# Substitutions in a minibinder against the ferric uptake regulator

Target, a Fur-family ferric uptake regulator from Bacteroidota: MASNAQHLLKSHQLRLTDMRMKVLDLFLARAEALSQNDLEQQLGKVDRITLYRTLRTFEEQGLIHKAMDGTDKQKYALCQHDCGQGAHHDHHAHFHCDTCGKTICVEDIAAPLIAPPPGFSVSETHLVIRGQCDQCH

Starting design, a 77-residue minibinder: GEVRVYKDDLDDADAEQDGDRLRITHDDRVWEADLSRYEGYDRTMSIVNDDGDRAELYRFRDDEIYVDIVDIIERAQ

A model of the two together, with the target as the first chain:
């Protein structure tokens, strides 16, 4: 009962399933943002709809968050702090390496608060940093 | 691309596609989407019909599209 994935599921009131455990183990082992396609390639033969729903549940329960990196893929990363269930919360920056395609959370840098033009409303703000990671210099 | 429609544990939604126009029907509710306005893969995209009901589209990298009609916000409750 000592795995980090089991602890995360229990602390977010989620039942243990094989899919949930495998997905969380990948997020914990990779320490980077992952897309649905990344997870499919690592997990092999998986039900893609079950995986989609697993990711949606994890996001709704605050285990993972969307990691915007300026690419055409939606990626997710583990929350280091409780992200809350559907509530407004601050987003940290994400760094995308243009060479290897990895995206990581830069947790010490928050996306800025902005005042929109008159009559506009803000739904979310993202800070994306692009460059070369320490493995691609 | 091929469009297939999935809903939770029930496969009772229907989809009709004409080029980039997609029409989704479930329980007398209708959504229409212009797929040319949705780009990218592995990404959830929301559509809202004239009644305010929300459906989510998810395009896999082989262009299969999953439709999730789980969050129906404007039902009387």
């Amino acid at each position: 009962m000592a795995s980090n994935a089991q602890h995360l599921l229990k602390s977010h009131q989620l039942r243990l399933t094989d899919m949930r455990m495998k997905v969380l183990d990948l997020f914990l082992a990779r320490a980077e943002a992952l897309s649905q396609n990344d997870l499919e390639q690592q997990l092999g033969k998986v039900d893609r709809i079950t995986l989609y729903r697993t990711l949606r549940t994890f996001e709704e329960q605050g285990l993972i968050h969307k990691a915007m990196d300026g690419t055409d893929k939606q990626k997710y990363a583990l929350c280091q702090h409780d992200c809350g269930q559907g509530a407004h919360h601050d987003h940290h920056a994400h760094f995308h390496c243009d060479t290897c395609g990895k995206t990581i959370c830069v947790e010490d840098i928050a996306a800025p608060l902005i005042a929109p033009p008159p009559g506009f409303s803000v739904s979310e703000t993202h800070l994306v940093i692009r460059g070369q990671c320490d493995q691609c210099h | 691309g091929e469009v297939r429609v999935y809903k939770d544990d029930l496969d009772d939604a229907d989809a009709e596609q004409d080029g980039d126009r997609l029409r989704i029907t479930h329980d007398d509710r209708v959504w229409e989407a212009d797929l040319s306005r949705y780009e990218g893969y592995d990404r959830t995209m929301s559509i809202v019909n004239d009644d305010g009901d929300r459906a989510e589209l998810y395009r896999f990298r082989d262009d299969e599209i999953y439709v999730d009609i789980v969050d129906i916000i404007e039902r009387a409750q």

The site is largely helical and rich in positive charge. The target's helices present Arg48, Arg53 and Arg56 alongside Ile49, Tyr52, Gln36 and Asn37, and a nearby loop runs from Thr71 to Gln74. The starting binder meets them with acidic and aromatic side chains from its strands and loops.

All structures and binding outcomes here are computed predictions rather than measurements. Each mutant is made from, and compared with, the baseline, meaning the best design so far.

## 1. p.Asp42Gly

Predicted affinity decreases. The binder's loop residue Asp42 rests against the target's Gln36 and Asn37 and hydrogen-bonds to the Asn37 backbone. With glycine, no reliable binding arrangement emerges. Removing the side chain may cost an anchor that the loop needs in this setting.

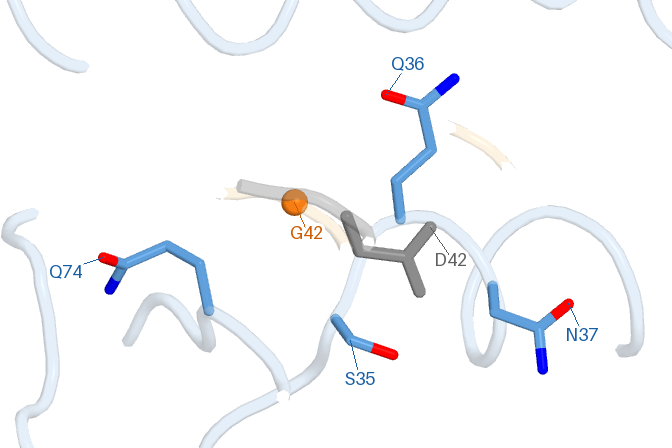
The p.Asp42Gly substitution near target Ser35, Gln36, Asn37 and Gln74, with the old side chain gray, the new residue orange and the target's residues blue. Throughout, dashed lines are the polar contacts of just the one model drawn; the text counts only contacts that most of the models share.

## 2. p.Arg43Tyr and p.Asp62Trp

Predicted affinity decreases sharply. In the baseline's loops, Arg43 hydrogen-bonds to the backbone of target Thr71, and Asp62 forms a salt bridge with target Arg48. The mutant has no dependable placement. Aromatic rings are probably poor stand-ins for these charged groups, though either substitution could be responsible.

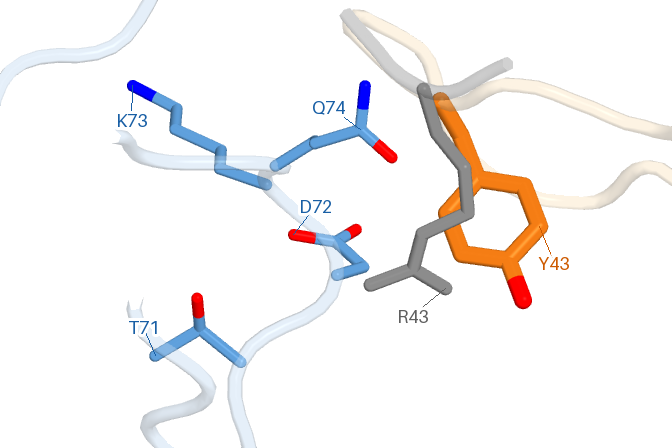
The p.Arg43Tyr substitution beside target Thr71, Asp72, Lys73 and Gln74.

## 3. p.Tyr58Phe and p.Arg61Asp

Predicted affinity increases, and this mutant becomes the baseline. On binder strand 6, Phe58 gives up tyrosine's hydrogen bond to target Gln36 but stays against Gln36 and Tyr52. In the following loop, Arg61 sat near the target's similarly charged Lys73. Asp61 removes that pairing, keeps contact with target Asn37 and adds a hydrogen bond to it. Binder Asp42 also gains a hydrogen bond to target Ser35. Relief of repulsion is a plausible reason, but neither substitution is tested alone.

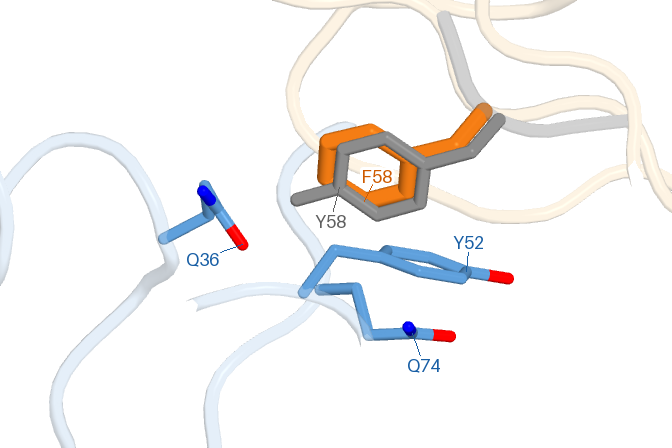
The p.Tyr58Phe substitution with target Gln36, Tyr52 and Gln74.

## 4. p.Asp42Gly and p.Phe60Leu

There is a large decrease in predicted affinity. Binder Asp42 now engages target Ser35, Gln36, Asn37 and Gln74 and forms a salt bridge with Lys73. Phe60, on strand 6, lies against target Gln36, Arg48 and Ile49. Shrinking both leaves the complex uncertain, perhaps because too much support goes at once.

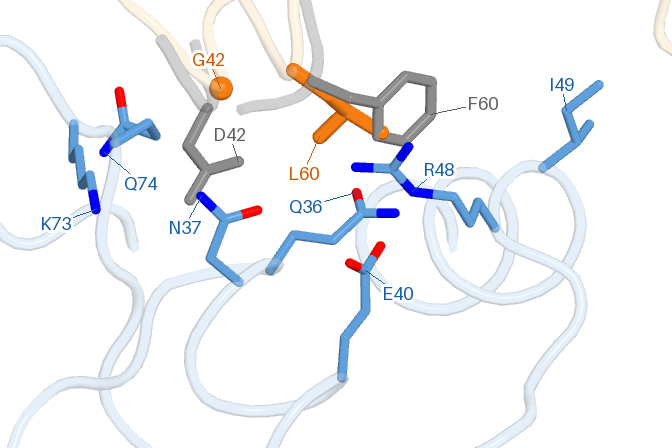
The p.Asp42Gly and p.Phe60Leu substitutions among target Gln36, Asn37, Glu40, Arg48, Ile49, Lys73 and Gln74.

## 5. p.Phe60Leu

Predicted affinity decreases steeply, so this substitution alone is enough to unsettle the present baseline. Leucine is hydrophobic but lacks the broad ring that spans target Gln36, Arg48 and Ile49, and no clear docking results. With its current neighbours, position 60 seems to rely on that reach.

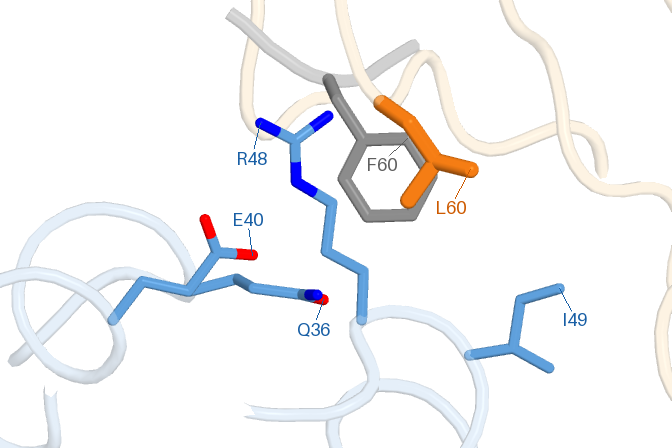
The p.Phe60Leu substitution beside target Gln36, Glu40, Arg48 and Ile49.

## 6. p.Asp8Gln and p.Glu56Trp

This pair greatly decreases predicted affinity. The binder's loop residue Asp8 forms a salt bridge with target Arg53, as does strand residue Glu56 with target Arg56. Both replacements are neutral, and the mutant cannot be placed reliably. Lost charge pairing is a likely cause, possibly compounded by tryptophan's bulk.

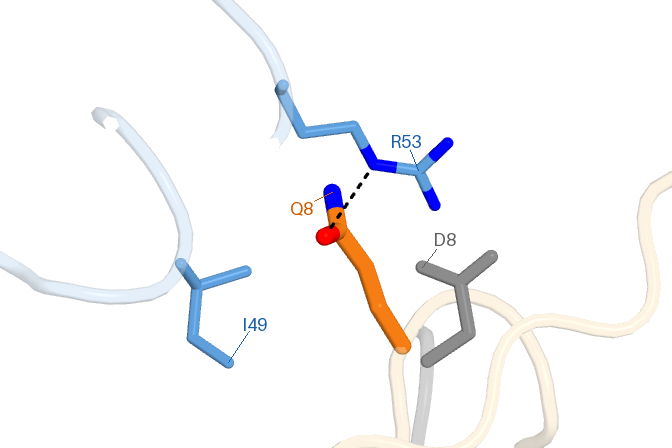
The p.Asp8Gln substitution near target Ile49 and Arg53.

## 7. p.Asp8Glu and p.Phe58Leu

Predicted affinity decreases by a wide margin, and the binding geometry is unresolved. Glu8 keeps the charge that paired with target Arg53 but carries it farther out. Leu58 removes the ring lying against target Gln36 and Tyr52. Shape may matter at either position even when the chemical class is preserved.

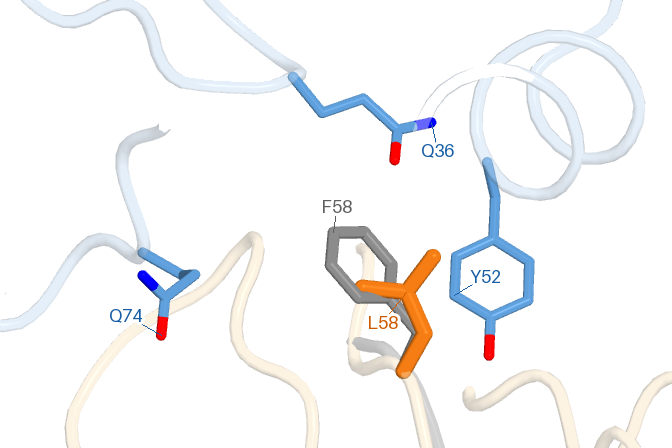
The p.Phe58Leu substitution with target Gln36, Tyr52 and Gln74.

## 8. p.Phe60Arg and p.Asp61Asn

The result is a strong decrease in predicted affinity, with no trustworthy model of the complex. Arginine puts positive charge where binder Phe60 touched target Arg48, while asparagine neutralizes the acid that hydrogen-bonded to target Asn37. Both make the binder more positive, which probably suits this basic surface poorly.

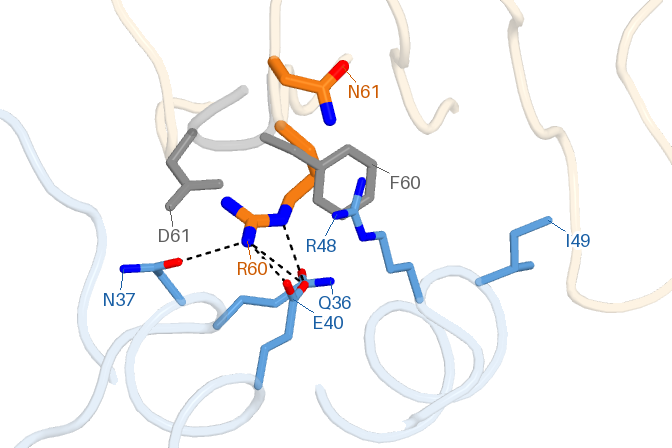
The p.Phe60Arg and p.Asp61Asn substitutions near target Gln36, Asn37, Glu40, Arg48 and Ile49.

## 9. p.Gly40Phe

Predicted affinity decreases substantially. Binder Gly40 only grazes target Asp72, yet the mutant finds no settled position. The contacts say little about why. The loop may need glycine's backbone freedom or lack room for a ring.

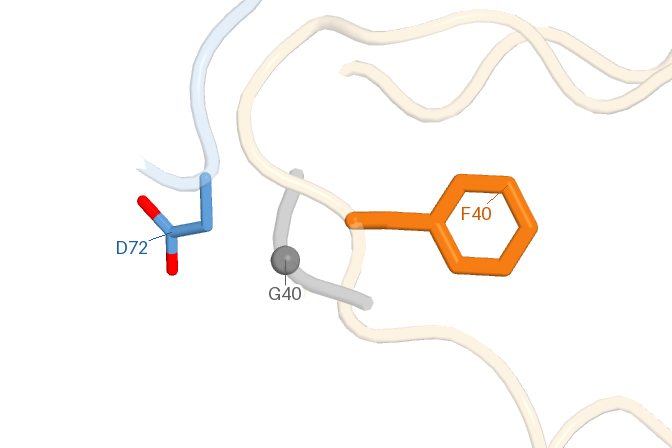
The p.Gly40Phe mutant overlaid on the baseline's pose, beside target Asp72.

## 10. p.Glu39Asp and p.Asp68Gly

Predicted affinity shows a large decrease, and the binder's placement becomes uncertain. Its loop residue Glu39 has no lasting target contact, whereas Asp68 on strand 7 forms a salt bridge with target Arg56. Glycine removes that charge and tends to destabilize strands, making it the likelier cause, though an effect of Asp39 remains possible.

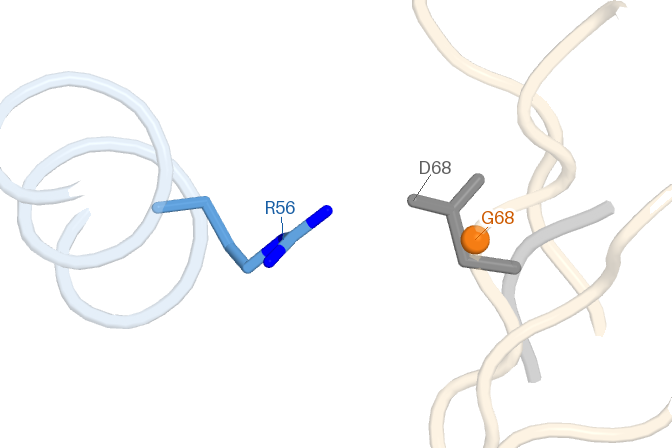
The p.Asp68Gly substitution beside target Arg56.

## 11. p.Tyr6Gln and p.Asp62Phe

Together these decrease predicted affinity sharply. Tyr6, on binder strand 1, covers target Ile49, and Asp62 pairs with target Arg48. The mutant puts a polar group at the hydrophobic contact and a hydrophobic one at the salt bridge. Either mismatch could explain why no convincing complex forms in the prediction.

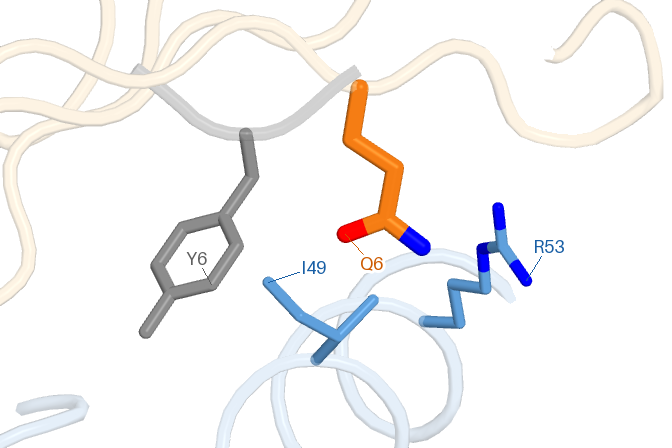
The p.Tyr6Gln substitution near target Ile49 and Arg53, with the mutant overlaid on the baseline's pose.

## 12. p.Asp42Glu and p.Phe60Asn

Predicted affinity decreases heavily, with no dependable docking. The longer Glu42 may not reproduce aspartate's bonds around target Ser35, Asn37 and Lys73. Asn60 offers a small polar group where a ring met target Gln36, Arg48 and Ile49. Their effects cannot be separated.

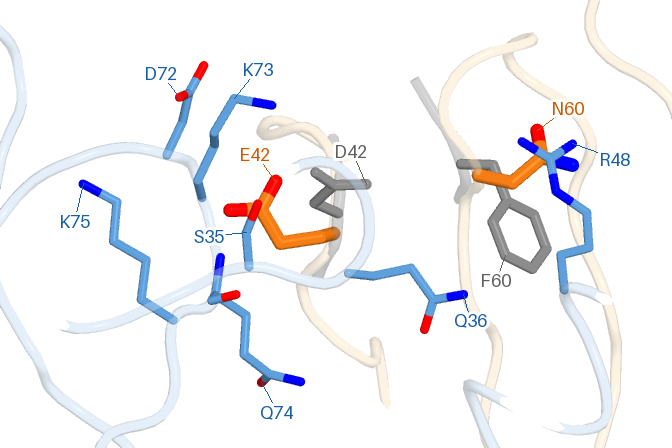
The p.Asp42Glu and p.Phe60Asn mutant overlaid on the baseline's pose, with target Ser35, Gln36, Arg48, Asp72, Lys73, Gln74 and Lys75.

## 13. p.Tyr6Trp and p.Glu64Tyr

A steep decrease in predicted affinity follows. Trp6 enlarges the binder ring that meets target Ile49, and Tyr64 removes the strand 7 carboxylate paired with target Arg48. The resulting orientation is unclear. Crowding, the lost charge or both may be responsible.

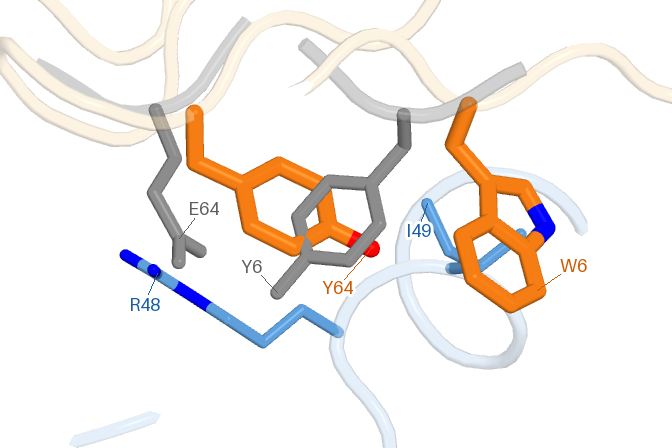
The p.Tyr6Trp and p.Glu64Tyr substitutions with target Arg48 and Ile49.

## 14. p.Val70Tyr

Predicted affinity decreases. Val70, on binder strand 7, just brushes target Arg56, while tyrosine lies against that arginine and hydrogen-bonds to it. These added contacts do not explain the outcome.

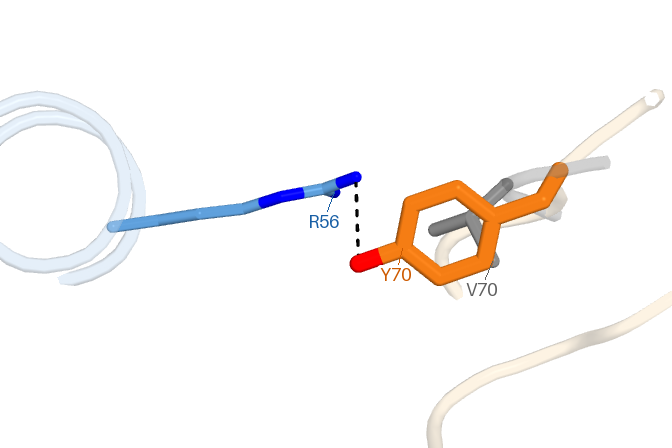
The p.Val70Tyr substitution beside target Arg56.

## 15. p.Val70Ala

With alanine, predicted affinity also decreases. Valine's faint contact with target Arg56 offers little to lose, yet the mutant has no reliable placement. Since both larger and smaller residues fare worse, valine's branched, strand-favoring shape may be supporting the binder itself.

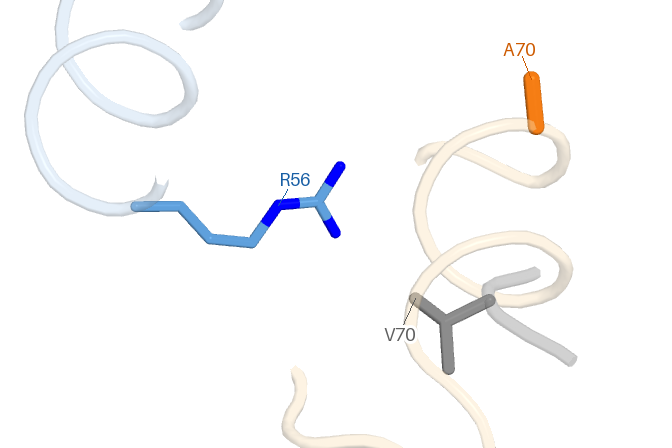
The p.Val70Ala mutant overlaid on the baseline's pose, near target Arg56.

## 16. p.Asp42Gly and p.Asp61Glu

Predicted affinity increases, and both substitutions enter the baseline. Gly42 gives up aspartate's polar network and only skims target Gln74 and Tyr76, but neighbouring binder Tyr41 gains a backbone-to-backbone hydrogen bond with Gln74. Glu61 loses aspartate's hydrogen bond to target Asn37, stays against that residue and reaches target Lys73.

Gly42 appeared in losing mutants when position 61 was arginine or aspartate. The longer acid may take over near Lys73 while glycine lets the loop resettle, though neither is tested alone on this baseline.

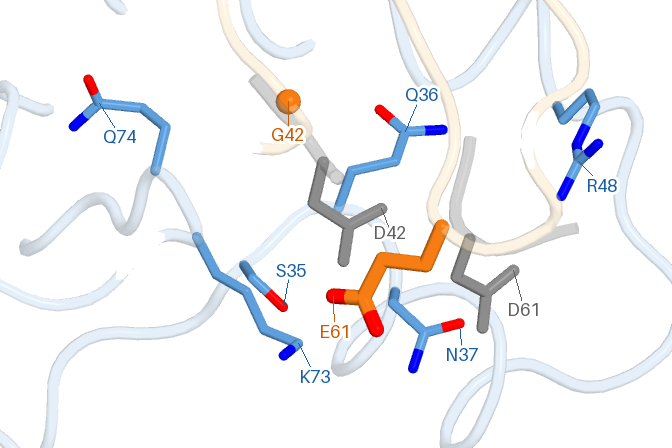
The p.Asp42Gly and p.Asp61Glu substitutions among target Ser35, Gln36, Asn37, Arg48, Lys73 and Gln74.

## 17. p.Tyr41Phe and p.Glu61Ala

Predicted affinity decreases greatly. Binder Tyr41 made backbone hydrogen bonds with target Asp72 and Gln74, whereas Phe41 only brushes that loop. Ala61 keeps contact with target Asn37 but no longer reaches Lys73. Elsewhere, binder Arg43 loses its bonds to the Thr71 and Asp72 backbone, binder Asp68 loses a salt bridge with target Arg53, and binder Arg54 approaches the like-charged target Arg56. Backbone bonds do not directly involve tyrosine's hydroxyl, so a wider shift seems likely, which either substitution could trigger.

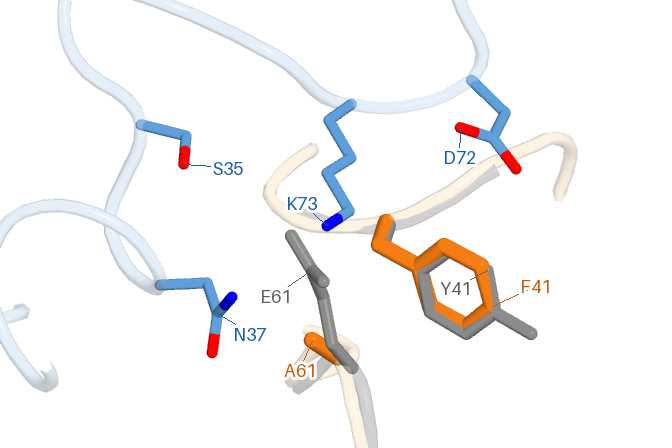
The p.Tyr41Phe and p.Glu61Ala substitutions near target Ser35, Asn37, Asp72 and Lys73.

## 18. p.Phe60Leu

Predicted affinity increases greatly, and the mutant becomes the baseline. Leu60 keeps contact with target Gln36 and Arg48 but leaves Ile49. Binder Thr44 and Glu56 gain hydrogen bonds to target Tyr52, and Thr44 settles against target Arg56. In exchange, the binder gives up the contacts of Phe58 with Gln36, Tyr66 with Ile49, and Arg43 with the Asp72 backbone. The smaller side chain apparently permits a better seating.

The same substitution loses heavily in mutants 4 and 5. This design differs from mutant 4 only in having Glu61 rather than Asp61, so leucine's predicted benefit depends on its neighbours.

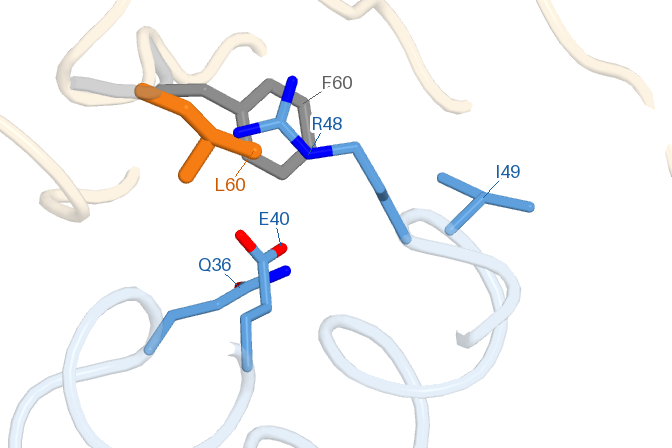
The p.Phe60Leu substitution with target Gln36, Glu40, Arg48 and Ile49.

## The best design and what the target favors

Mutant 18 is the best overall, carrying p.Asp42Gly, p.Tyr58Phe, p.Phe60Leu and p.Arg61Glu. Its predicted affinity is far above that of the start, and its interface is modelled with confidence.

Final sequence: GEVRVYKDDLDDADAEQDGDRLRITHDDRVWEADLSRYEGYGRTMSIVNDDGDRAELFRLEDDEIYVDIVDIIERAQ

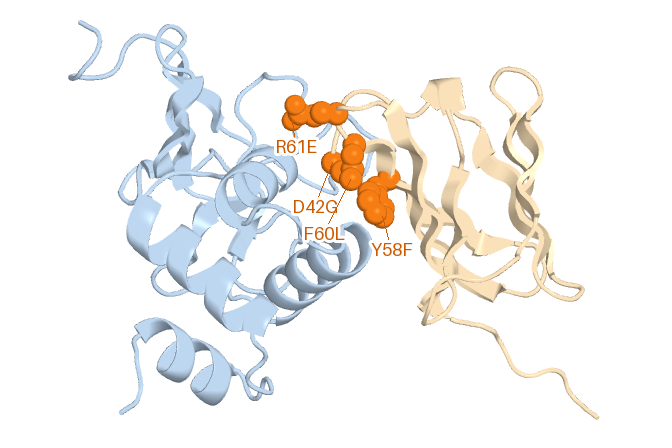
The whole final complex, with the target pale blue, the binder pale orange and side chains that differ from the start as orange spheres.

The predictions favor acids facing the target's arginines: binder Asp62 and Glu64 at Arg48, Asp68 at Arg53, and Glu56 at Arg56. Asp8 also lies by Arg53, though its final bond involves backbone. Among these acids, the predictions favor binder Tyr6 against target Ile49 and Phe58 against Ile49 and Tyr52, while Tyr66 meets Arg48 and Thr44 hydrogen-bonds to Tyr52. Most of these positions are changed only in pairs, and Thr44 and Tyr66 not at all, so their individual importance is inferred.

At the target's loop, the favored binder keeps Tyr41 for backbone pairing with Asp72 and Gln74, Arg43 for the Thr71 backbone, and the long acid Glu61 beside Asn37 and Lys73. Gly42 and the compact, hydrophobic Leu60 are best carried over together with Glu61, since both fare poorly in the backgrounds tried without it.

The predictions argue against neutralizing the acids that face arginines, placing positive charge at binder positions 60 or 61, adding bulk at Gly40, or resizing Val70.